# Designing a minibinder for a bacterial DUF86 domain-containing protein

Target sequence: MDTVILAEKLESLRRCIKRIEQKKPDNVDQLKQDIDLQDILVLNLTRAVQLSVDIGSHIVSHTDHAAPQTMGRVFTLLQEIGAISASTCHRLIKAVGFRNVAIHQYEVINWAIVYAVCERSIQDFRQFALEISRYAGL

Starting binder sequence: QKFPSEEVEREVYDLLFGPYIEYMENRGNPRAQREIAEEAFRELVKIVGEEQARELLAEFLGIKEQ

Backbone model:
């Protein structure tokens, strides 16, 4: 496990989280009416998911497990080896689901849902980063 | 508009995020979508009551017409 690579990816993840935090809307109407804000949030949320998968894939590649066939399987394997909690695993698997909706069905995203869970998503990625850092000794 | 506070509104939508994603992932499988919606309904009722839960579920999953 290359801790320099993990630290770099964790820093990139923390920057995405910070960007989401800086841009989170004051209310749902602001988000529904501001296409630029919608784009910024979706970009950073989906990038945060991708970075989390990249971090997990790096860790899993240094185990005896077969390469995961899906992004969600990465988090299941991280839980199995004790790198992340069951709660973090469950929430990150749902974040993969959101990323897939955002990429394939952007036009039908329910922005009221995105608004309401924006703060929870920030906490979920922060908890993931914390648990990975503890696991890797960083 | 129809919640006693923003905190309750956020709690409702936080509860619905997982079911929303699962519902969208099951396009083309109406039985699975119905089961997801029914379970989400049961959880919503605990927070807002039956009438409001039904309205939110319809709006949340995009099955509300007009």
């Amino acid at each position: 496990m290359d801790t320099v690579i993990l630290a770099e990816k964790l820093e990139s993840l923390r920057r995405c989280i910070k960007r989401i935090e800086q841009k989170k809307p004051d209310n749902v109407d602001q988000l529904k009416q501001d296409i630029d804000l919608q784009d910024i949030l979706v970009l950073n949320l989906t990038r945060a998911v991708q970075l989390s998968v990249d971090i997990g894939s790096h860790i899993v590649s240094h185990t005896d497990h077969a390469a995961p066939q899906t992004m969600g399987r990465v988090f299941t394997l991280l839980q199995e080896i004790g790198a992340i909690s069951a709660s973090t695993c469950h929430r990150l698997i749902k974040a993969v689901g959101f990323r897939n909706v955002a990429i394939h069905q952007y036009e039908v995203i329910n922005w009221a849902i995105v608004y309401a869970v924006c703060e929870r998503s920030i906490q979920d990625f922060r908890q993931f980063a914390l648990e990975i850092s503890r696991y890797a000794g960083l | 508009q129809k919640f006693p506070s923003e905190e309750v509104e956020r709690e409702v939508y936080d509860l619905l995020f997982g079911p929303y994603i699962e519902y969208m992932e099951n396009r083309g499988n109406p039985r699975a979508q119905r089961e997801i919606a029914e379970e989400a309904f049961r959880e919503l009722v605990k927070i807002v009551g039956e009438e409001q839960a039904r309205e939110l579920l319809a709006e949340f999953l995009g099955i509300k017409e007009q």

All structures and outcomes here are computed predictions, and none has been checked in the laboratory.

## Aromatic side chains of helices 1 and 3

Q: How does Tyr13Phe + Tyr20Arg + Glu25Gln + Glu59Lys compare with the starting binder?

A: It is a poorer predicted binder, so the start remains the parent, the design on which changes are made. Binder Tyr20 lies against target Asn110 and Ile113 and hydrogen-bonds to the Asn110 backbone. Arginine may replace that ring badly, but the candidate has no reliable placement and no change is isolated.

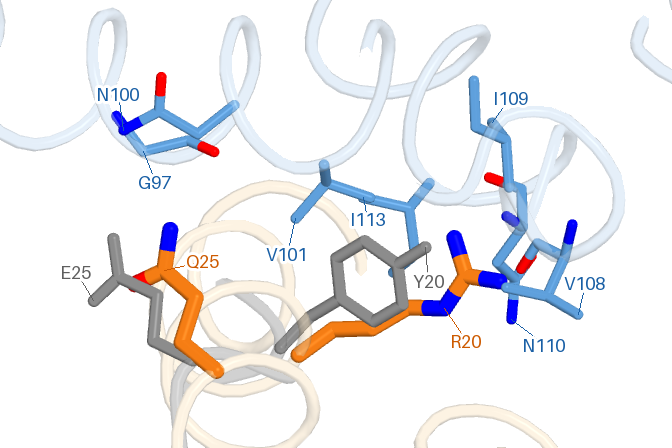
Tyr20Arg and Glu25Gln are overlaid on the parent near target Val101, Asn110 and Ile113, with old side chains gray, new ones orange and target residues blue. Only one of the repeated predictions is pictured each time, with dashes for its possible hydrogen bonds; the discussion ignores those that don't recur across predictions.

Q: What does Glu25Gln do alone?

A: The candidate is level by the score, and the parent stays. On helix 1, glutamate grazes target Gly97, while glutamine also brushes Asn100 and Val101. Charge seems to matter little at this edge.

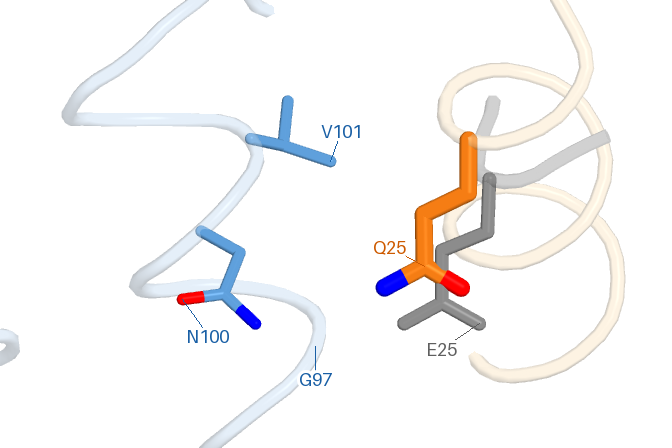
Glu25Gln appears beside target Gly97, Asn100 and Val101.

Q: And Tyr13Phe alone?

A: It is a comparable predicted binder and is not kept. Without its hydroxyl, the ring shifts from target Ala112 and Ala116 to Ala116 and Arg120, while binder Arg10 nears the like-charged Arg120. The first candidate's loss therefore probably involves Tyr20Arg, Glu59Lys or a combined effect.

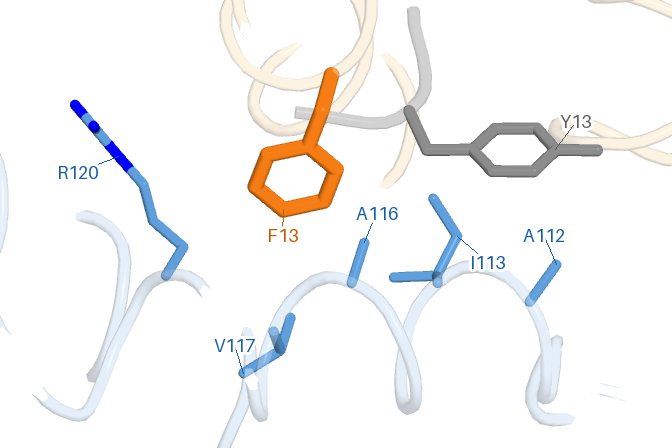
Tyr13Phe is shown with target Ala112, Ala116 and Arg120.

Q: What follows from Phe60Tyr in helix 3?

A: The score is about unchanged, and the parent stays. Binder Phe60 rests on target Ile113, and its backbone hydrogen-bonds to Asn110. Tyrosine could preserve both contacts, but this candidate's placement is uncertain.

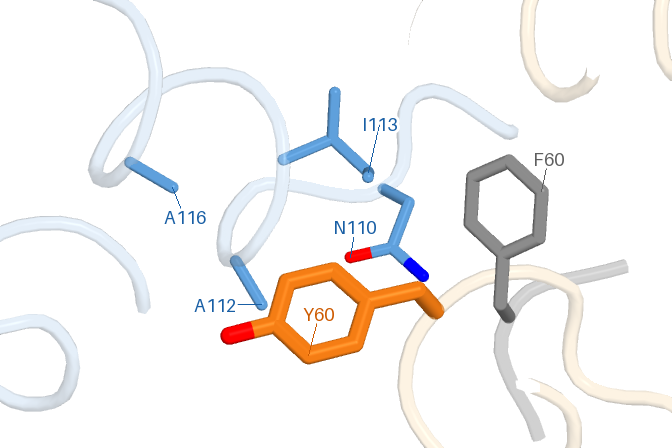
Phe60Tyr sits near target Asn110, Ala112 and Ile113.

## The face of helix 1

Q: How does Gln1Met + Glu9Asp + Tyr13Phe + Leu16Val fare?

A: Superior by the score, it becomes the parent. Binder Phe13 covers target Ala116, Val117 and Arg120, a largely nonpolar surface suited to a ring. Binder Arg10 gains a salt bridge to target Asp124 and leans on Arg91 despite their like charges, while binder Asp14 loses its bridge to Arg120. Binder Asp9 and Val16 only graze the target, and Met1 makes no steady contact. No single change can take the credit.

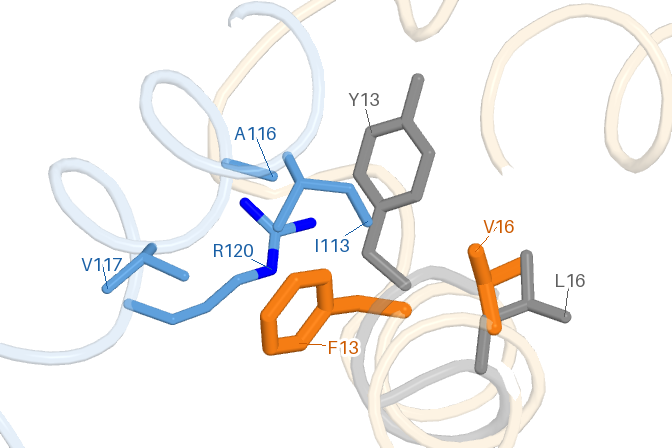
Tyr13Phe and Leu16Val appear by target Ile113, Ala116, Val117 and Arg120, with the old binder overlaid on the new complex.

Q: What about Glu6Arg + Phe13Thr + Phe17Trp + Ile21Tyr?

A: This is a far poorer predicted binder, with no dependable placement. In the parent, Phe17 meets target Lys94, Phe98, Ile113 and Val117, and Ile21 meets target Gly97 and Phe98. Larger rings may crowd that patch, while threonine at binder position 13 offers less nonpolar surface.

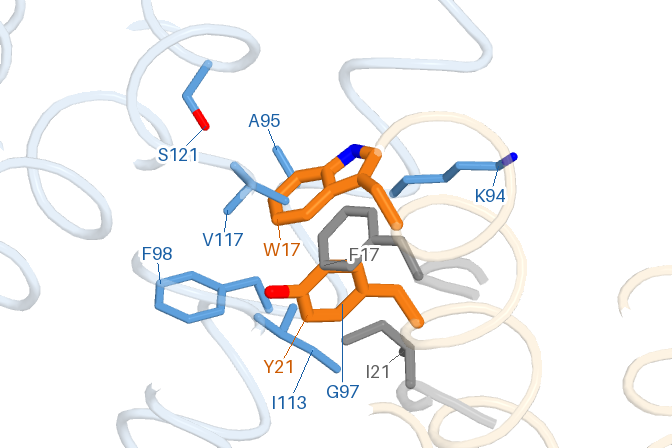
Phe17Trp and Ile21Tyr face target Lys94, Gly97, Phe98 and Val117.

Q: Where does Asp9Ser + Arg10Lys + Met24Gln land?

A: It is inferior by the score, and its position on the target is unclear. Binder Met24 lies across target Val101, Gln105 and Val108, where polar glutamine may suit the valines less well. Lysine may also fail to reproduce binder Arg10's bridge to target Asp124.

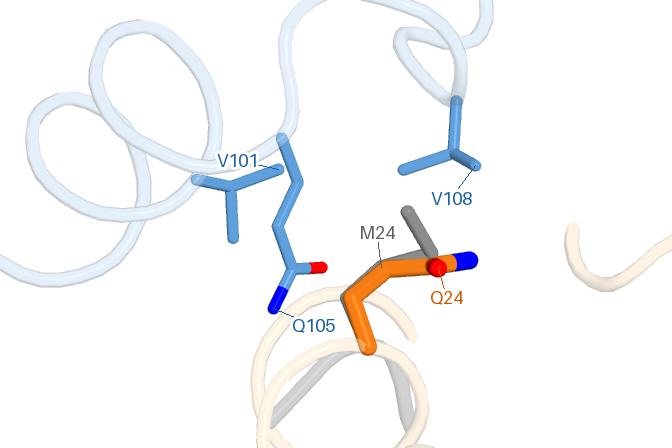
Met24Gln is drawn with target Val101, Gln105 and Val108.

Q: What happens with Asp9Glu + Arg10Glu + Val16Phe?

A: The candidate is far inferior by the score. Reversing the charge at binder position 10 could turn attraction to target Asp124 into repulsion, and phenylalanine adds bulk near target Ile113. Without a trustworthy modelled complex, both ideas remain guesses.

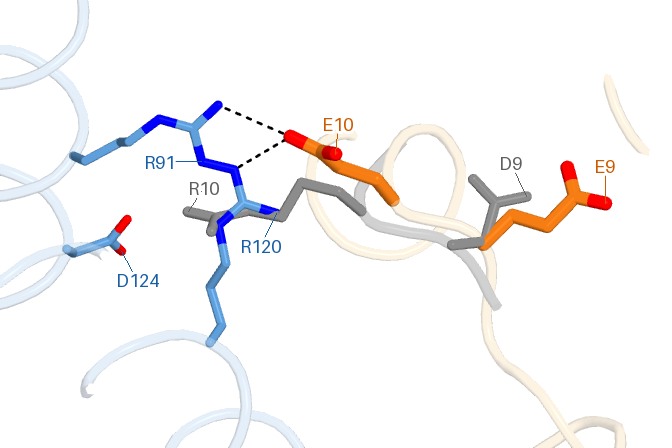
Arg10Glu and Asp9Glu appear near target Arg91, Arg120 and Asp124.

## Around target Ile113 and Asn110

Q: How does Phe60Lys compare with the parent?

A: It is a poorer predicted binder and is dropped. The parent's ring covers target Ala112 and Ile113. A flexible, charged lysine probably fits this nonpolar spot less well, although its own contacts cannot be assigned.

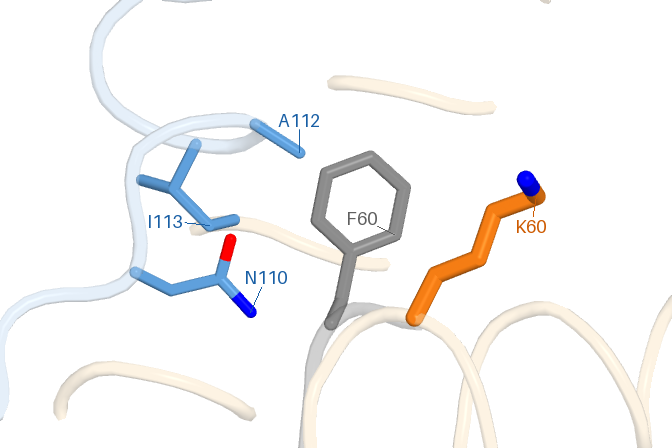
Phe60Lys is overlaid on the parent beside target Asn110, Ala112 and Ile113.

Q: What is the effect of Phe17Leu in helix 1?

A: It gives a better predicted binder and is carried forward. Leucine only skims target Lys94, Ile113 and Val117, where the ring packs closely, but binder Asp14 gains a backbone hydrogen bond with Lys94. A smaller hydrophobic side chain may let the helix settle more comfortably.

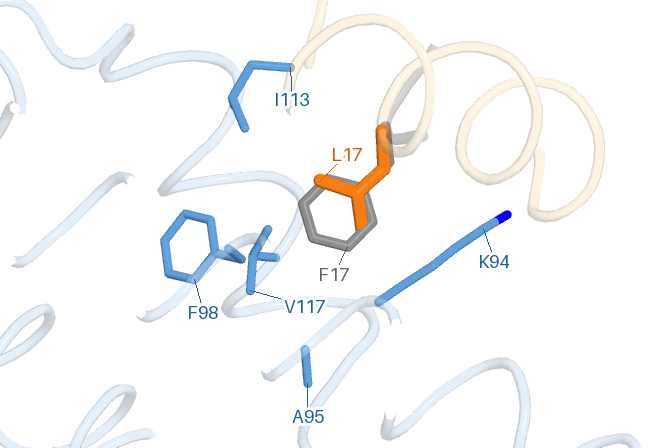
Phe17Leu lies among target Lys94, Phe98, Ile113 and Val117.

Q: How does Ala58Leu + Glu59Ile + Phe60Tyr in helix 3 fare?

A: It is superior by the score and becomes the parent. Binder positions 59 and 60 keep their backbone hydrogen bonds to target Asn110, and tyrosine covers Ala112 and Ile113 as phenylalanine does. Position 59 stops packing against Ala112, and binder Leu58 has no steady target partner. The contacts do not explain the gain.

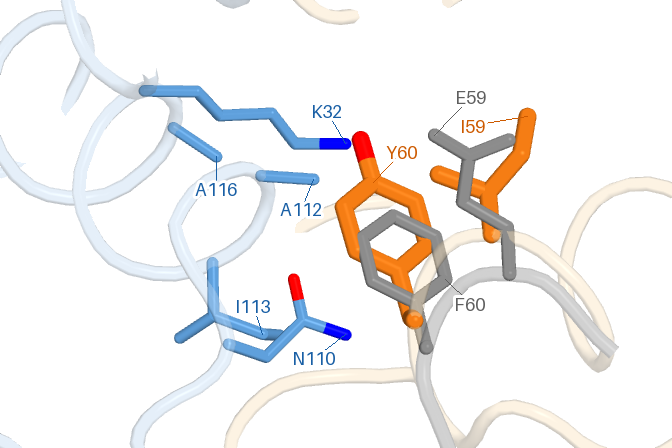
Phe60Tyr and Glu59Ile are shown with target Asn110, Ala112 and Ile113.

Q: What does Glu11Ala in helix 1 do?

A: The result is a better predicted binder, and the change is kept. Neither side chain steadily touches the target. Elsewhere, binder Met1 gains a backbone hydrogen bond to target Arg120, and binder Arg10 stops resting on that arginine. Alanine's preference for helices may help indirectly.

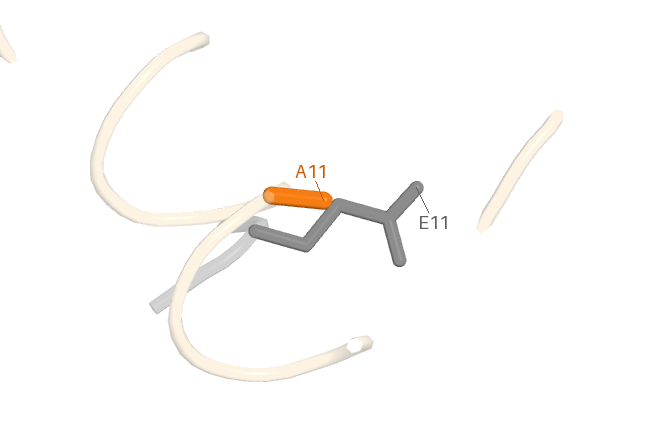
Glu11Ala is shown with no target residue close enough to draw.

Q: What comes of Asp9Glu + Leu58Arg + Ile59Glu?

A: By the score, it is far inferior. Binder Asp9 now forms a salt bridge with target Arg120, and glutamate retains it. Binder Glu59 keeps the backbone bond to target Asn110 and adds contact with Ala112, while binder Arg58 finds no steady partner. Binder Met1's hydrogen bond disappears, but that hardly explains so large a drop.

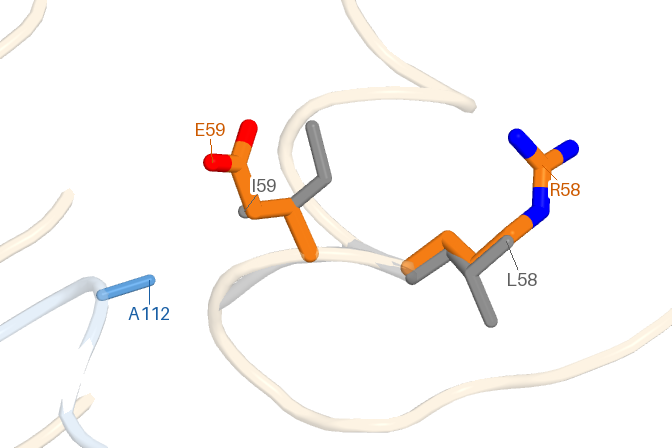
Ile59Glu and Leu58Arg appear near target Ala112.

Q: And Met1His + Ile59Asn + Tyr60Gln?

A: This candidate is a far poorer predicted binder. Binder His1 lacks the bond to target Arg120, and binder Asn59 merely brushes target Asn110. Glutamine at position 60 keeps the backbone bond and target Ile113 but loses Ala112. These losses may add up.

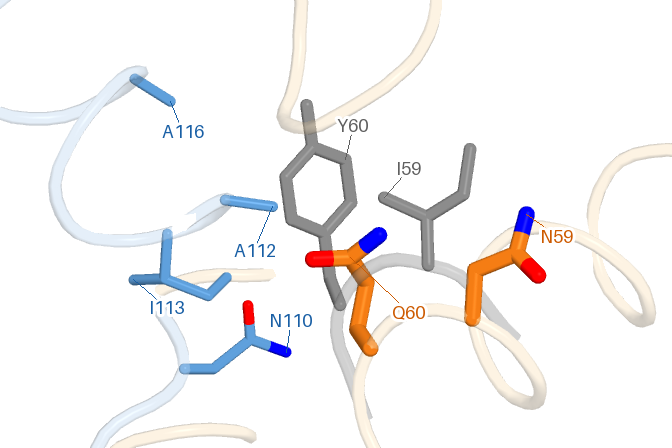
Tyr60Gln and Ile59Asn are drawn beside target Asn110, Ala112 and Ile113.

## Helix 1 and the rim at target Arg120

Q: How does Asp9Arg compare?

A: It is inferior by the score, so aspartate stays. The salt bridge switches from target Arg120 to Glu119. Binder Glu6 now lies near target Glu119, binder Arg10 moves from target Arg91 toward Arg120, and binder Met1 loses its hydrogen bond. The new like-charge pairings and lost bond probably outweigh the replacement bridge.

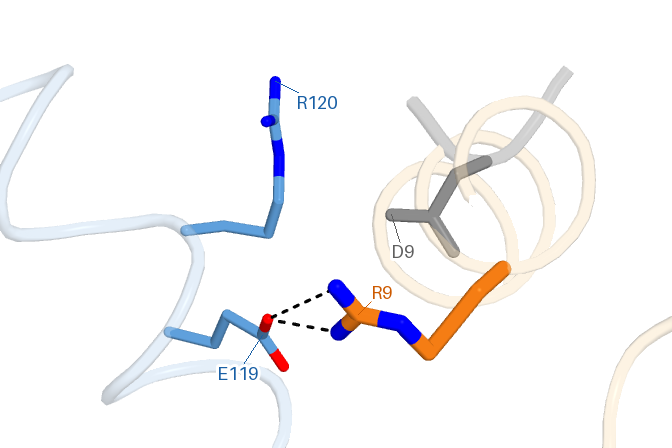
Asp9Arg appears with target Glu119 and Arg120.

Q: What results from Phe13Val + Asp14Trp + Tyr20Met?

A: It makes a far poorer predicted binder that cannot be placed reliably. The changes remove the rings lying on target Ala116 and Ile113, along with the hydroxyl that bonds to Asn110, and add bulk near target Lys94. Any of these could contribute.

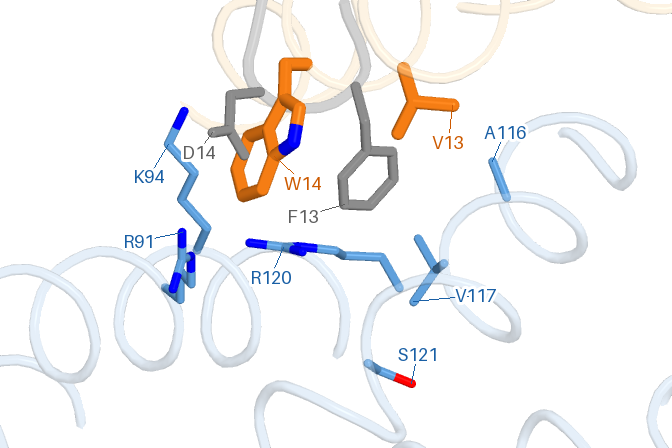
Asp14Trp and Phe13Val are shown near target Lys94, Ala116, Val117 and Arg120.

Q: What is the effect of Pro19Ala?

A: The candidate is superior by the score and becomes the parent. Position 19 has no steady target contact either way, yet binder Leu17 now nestles against target Lys94, Phe98 and Val117. Proline interrupts helical hydrogen bonding, so alanine may make helix 1 more regular and seat the leucine better.

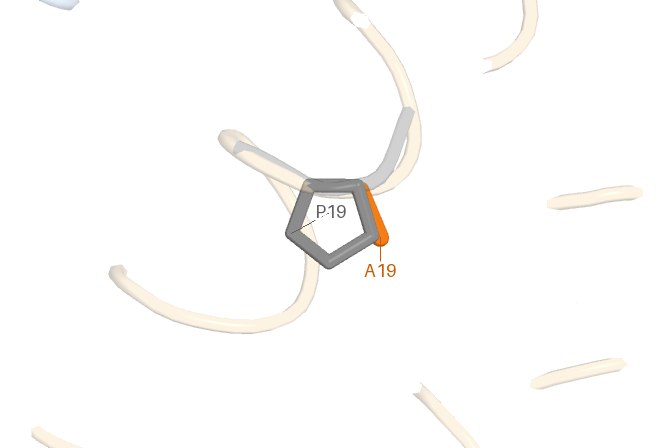
Pro19Ala is shown with no target residue within drawing range.

Q: How does Lys2Gln + Phe13His + Met24Leu fare?

A: It is far inferior by the score and is dropped. Binder Gln2 gains a hydrogen bond to target Glu119. Histidine keeps phenylalanine's neighbors but brings polarity to target Ala116 and Val117, and the shorter leucine no longer reaches target Val108. Either could be costly, though neither is isolated.

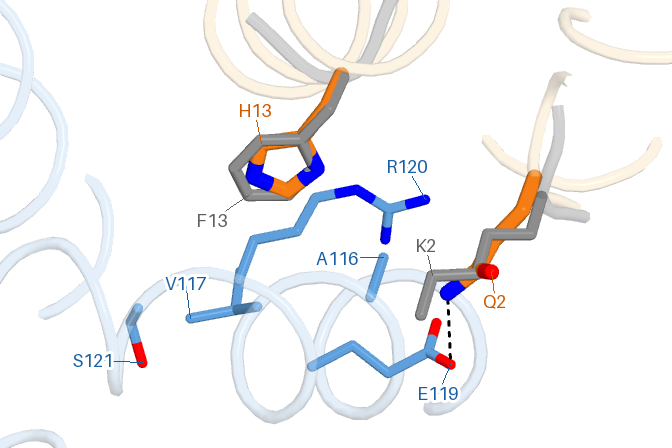
Phe13His and Lys2Gln appear with target Ala116, Val117, Glu119 and Arg120.

## The whole interface

The best design is the Pro19Ala candidate, a far better predicted binder than the start, with a confidently modelled interface. It carries Gln1Met + Glu9Asp + Glu11Ala + Tyr13Phe + Leu16Val + Phe17Leu + Pro19Ala + Ala58Leu + Glu59Ile + Phe60Tyr.

Final binder sequence: MKFPSEEVDRAVFDLVLGAYIEYMENRGNPRAQREIAEEAFRELVKIVGEEQARELLLIYLGIKEQ

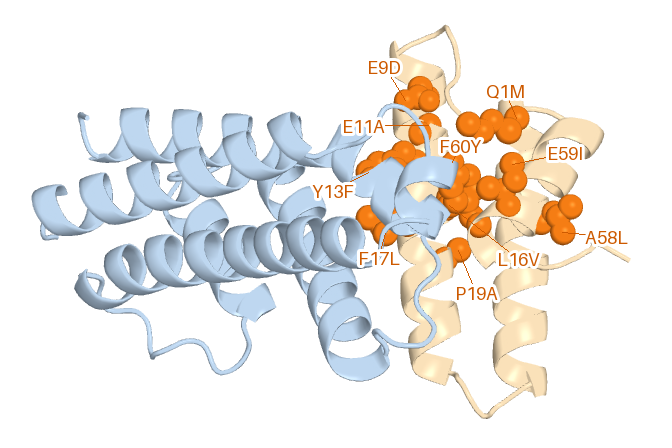
The final complex shows the target in pale blue and the binder in pale orange, with side chains that differ from the start as orange spheres.

The predictions favor a hydrophobic stripe along binder helix 1: Phe13 on target Ala116 and Val117, Leu17 and Ile21 on target Phe98, and Met24 across target Val101 and Val108. Leucine is preferred to phenylalanine at position 17. Binder Tyr20 and an aromatic residue at 60 cover target Ile113, while the Tyr20 hydroxyl and the backbone at 59 and 60 hydrogen-bond to target Asn110.

At the rim, they favor complementary charges, with binder Asp9 facing target Arg120 and binder Arg10 facing target Asp124. Away from the interface, they prefer alanine at binder positions 11 and 19, perhaps because it supports the helix.

They disfavor arginine at binder position 9 and lysine at 60. Less certainly, since these changes come only in groups, they also disfavor small or more polar residues at 13, bulky rings at 17 and 21, an acid at 10, and replacing Tyr20 or Met24.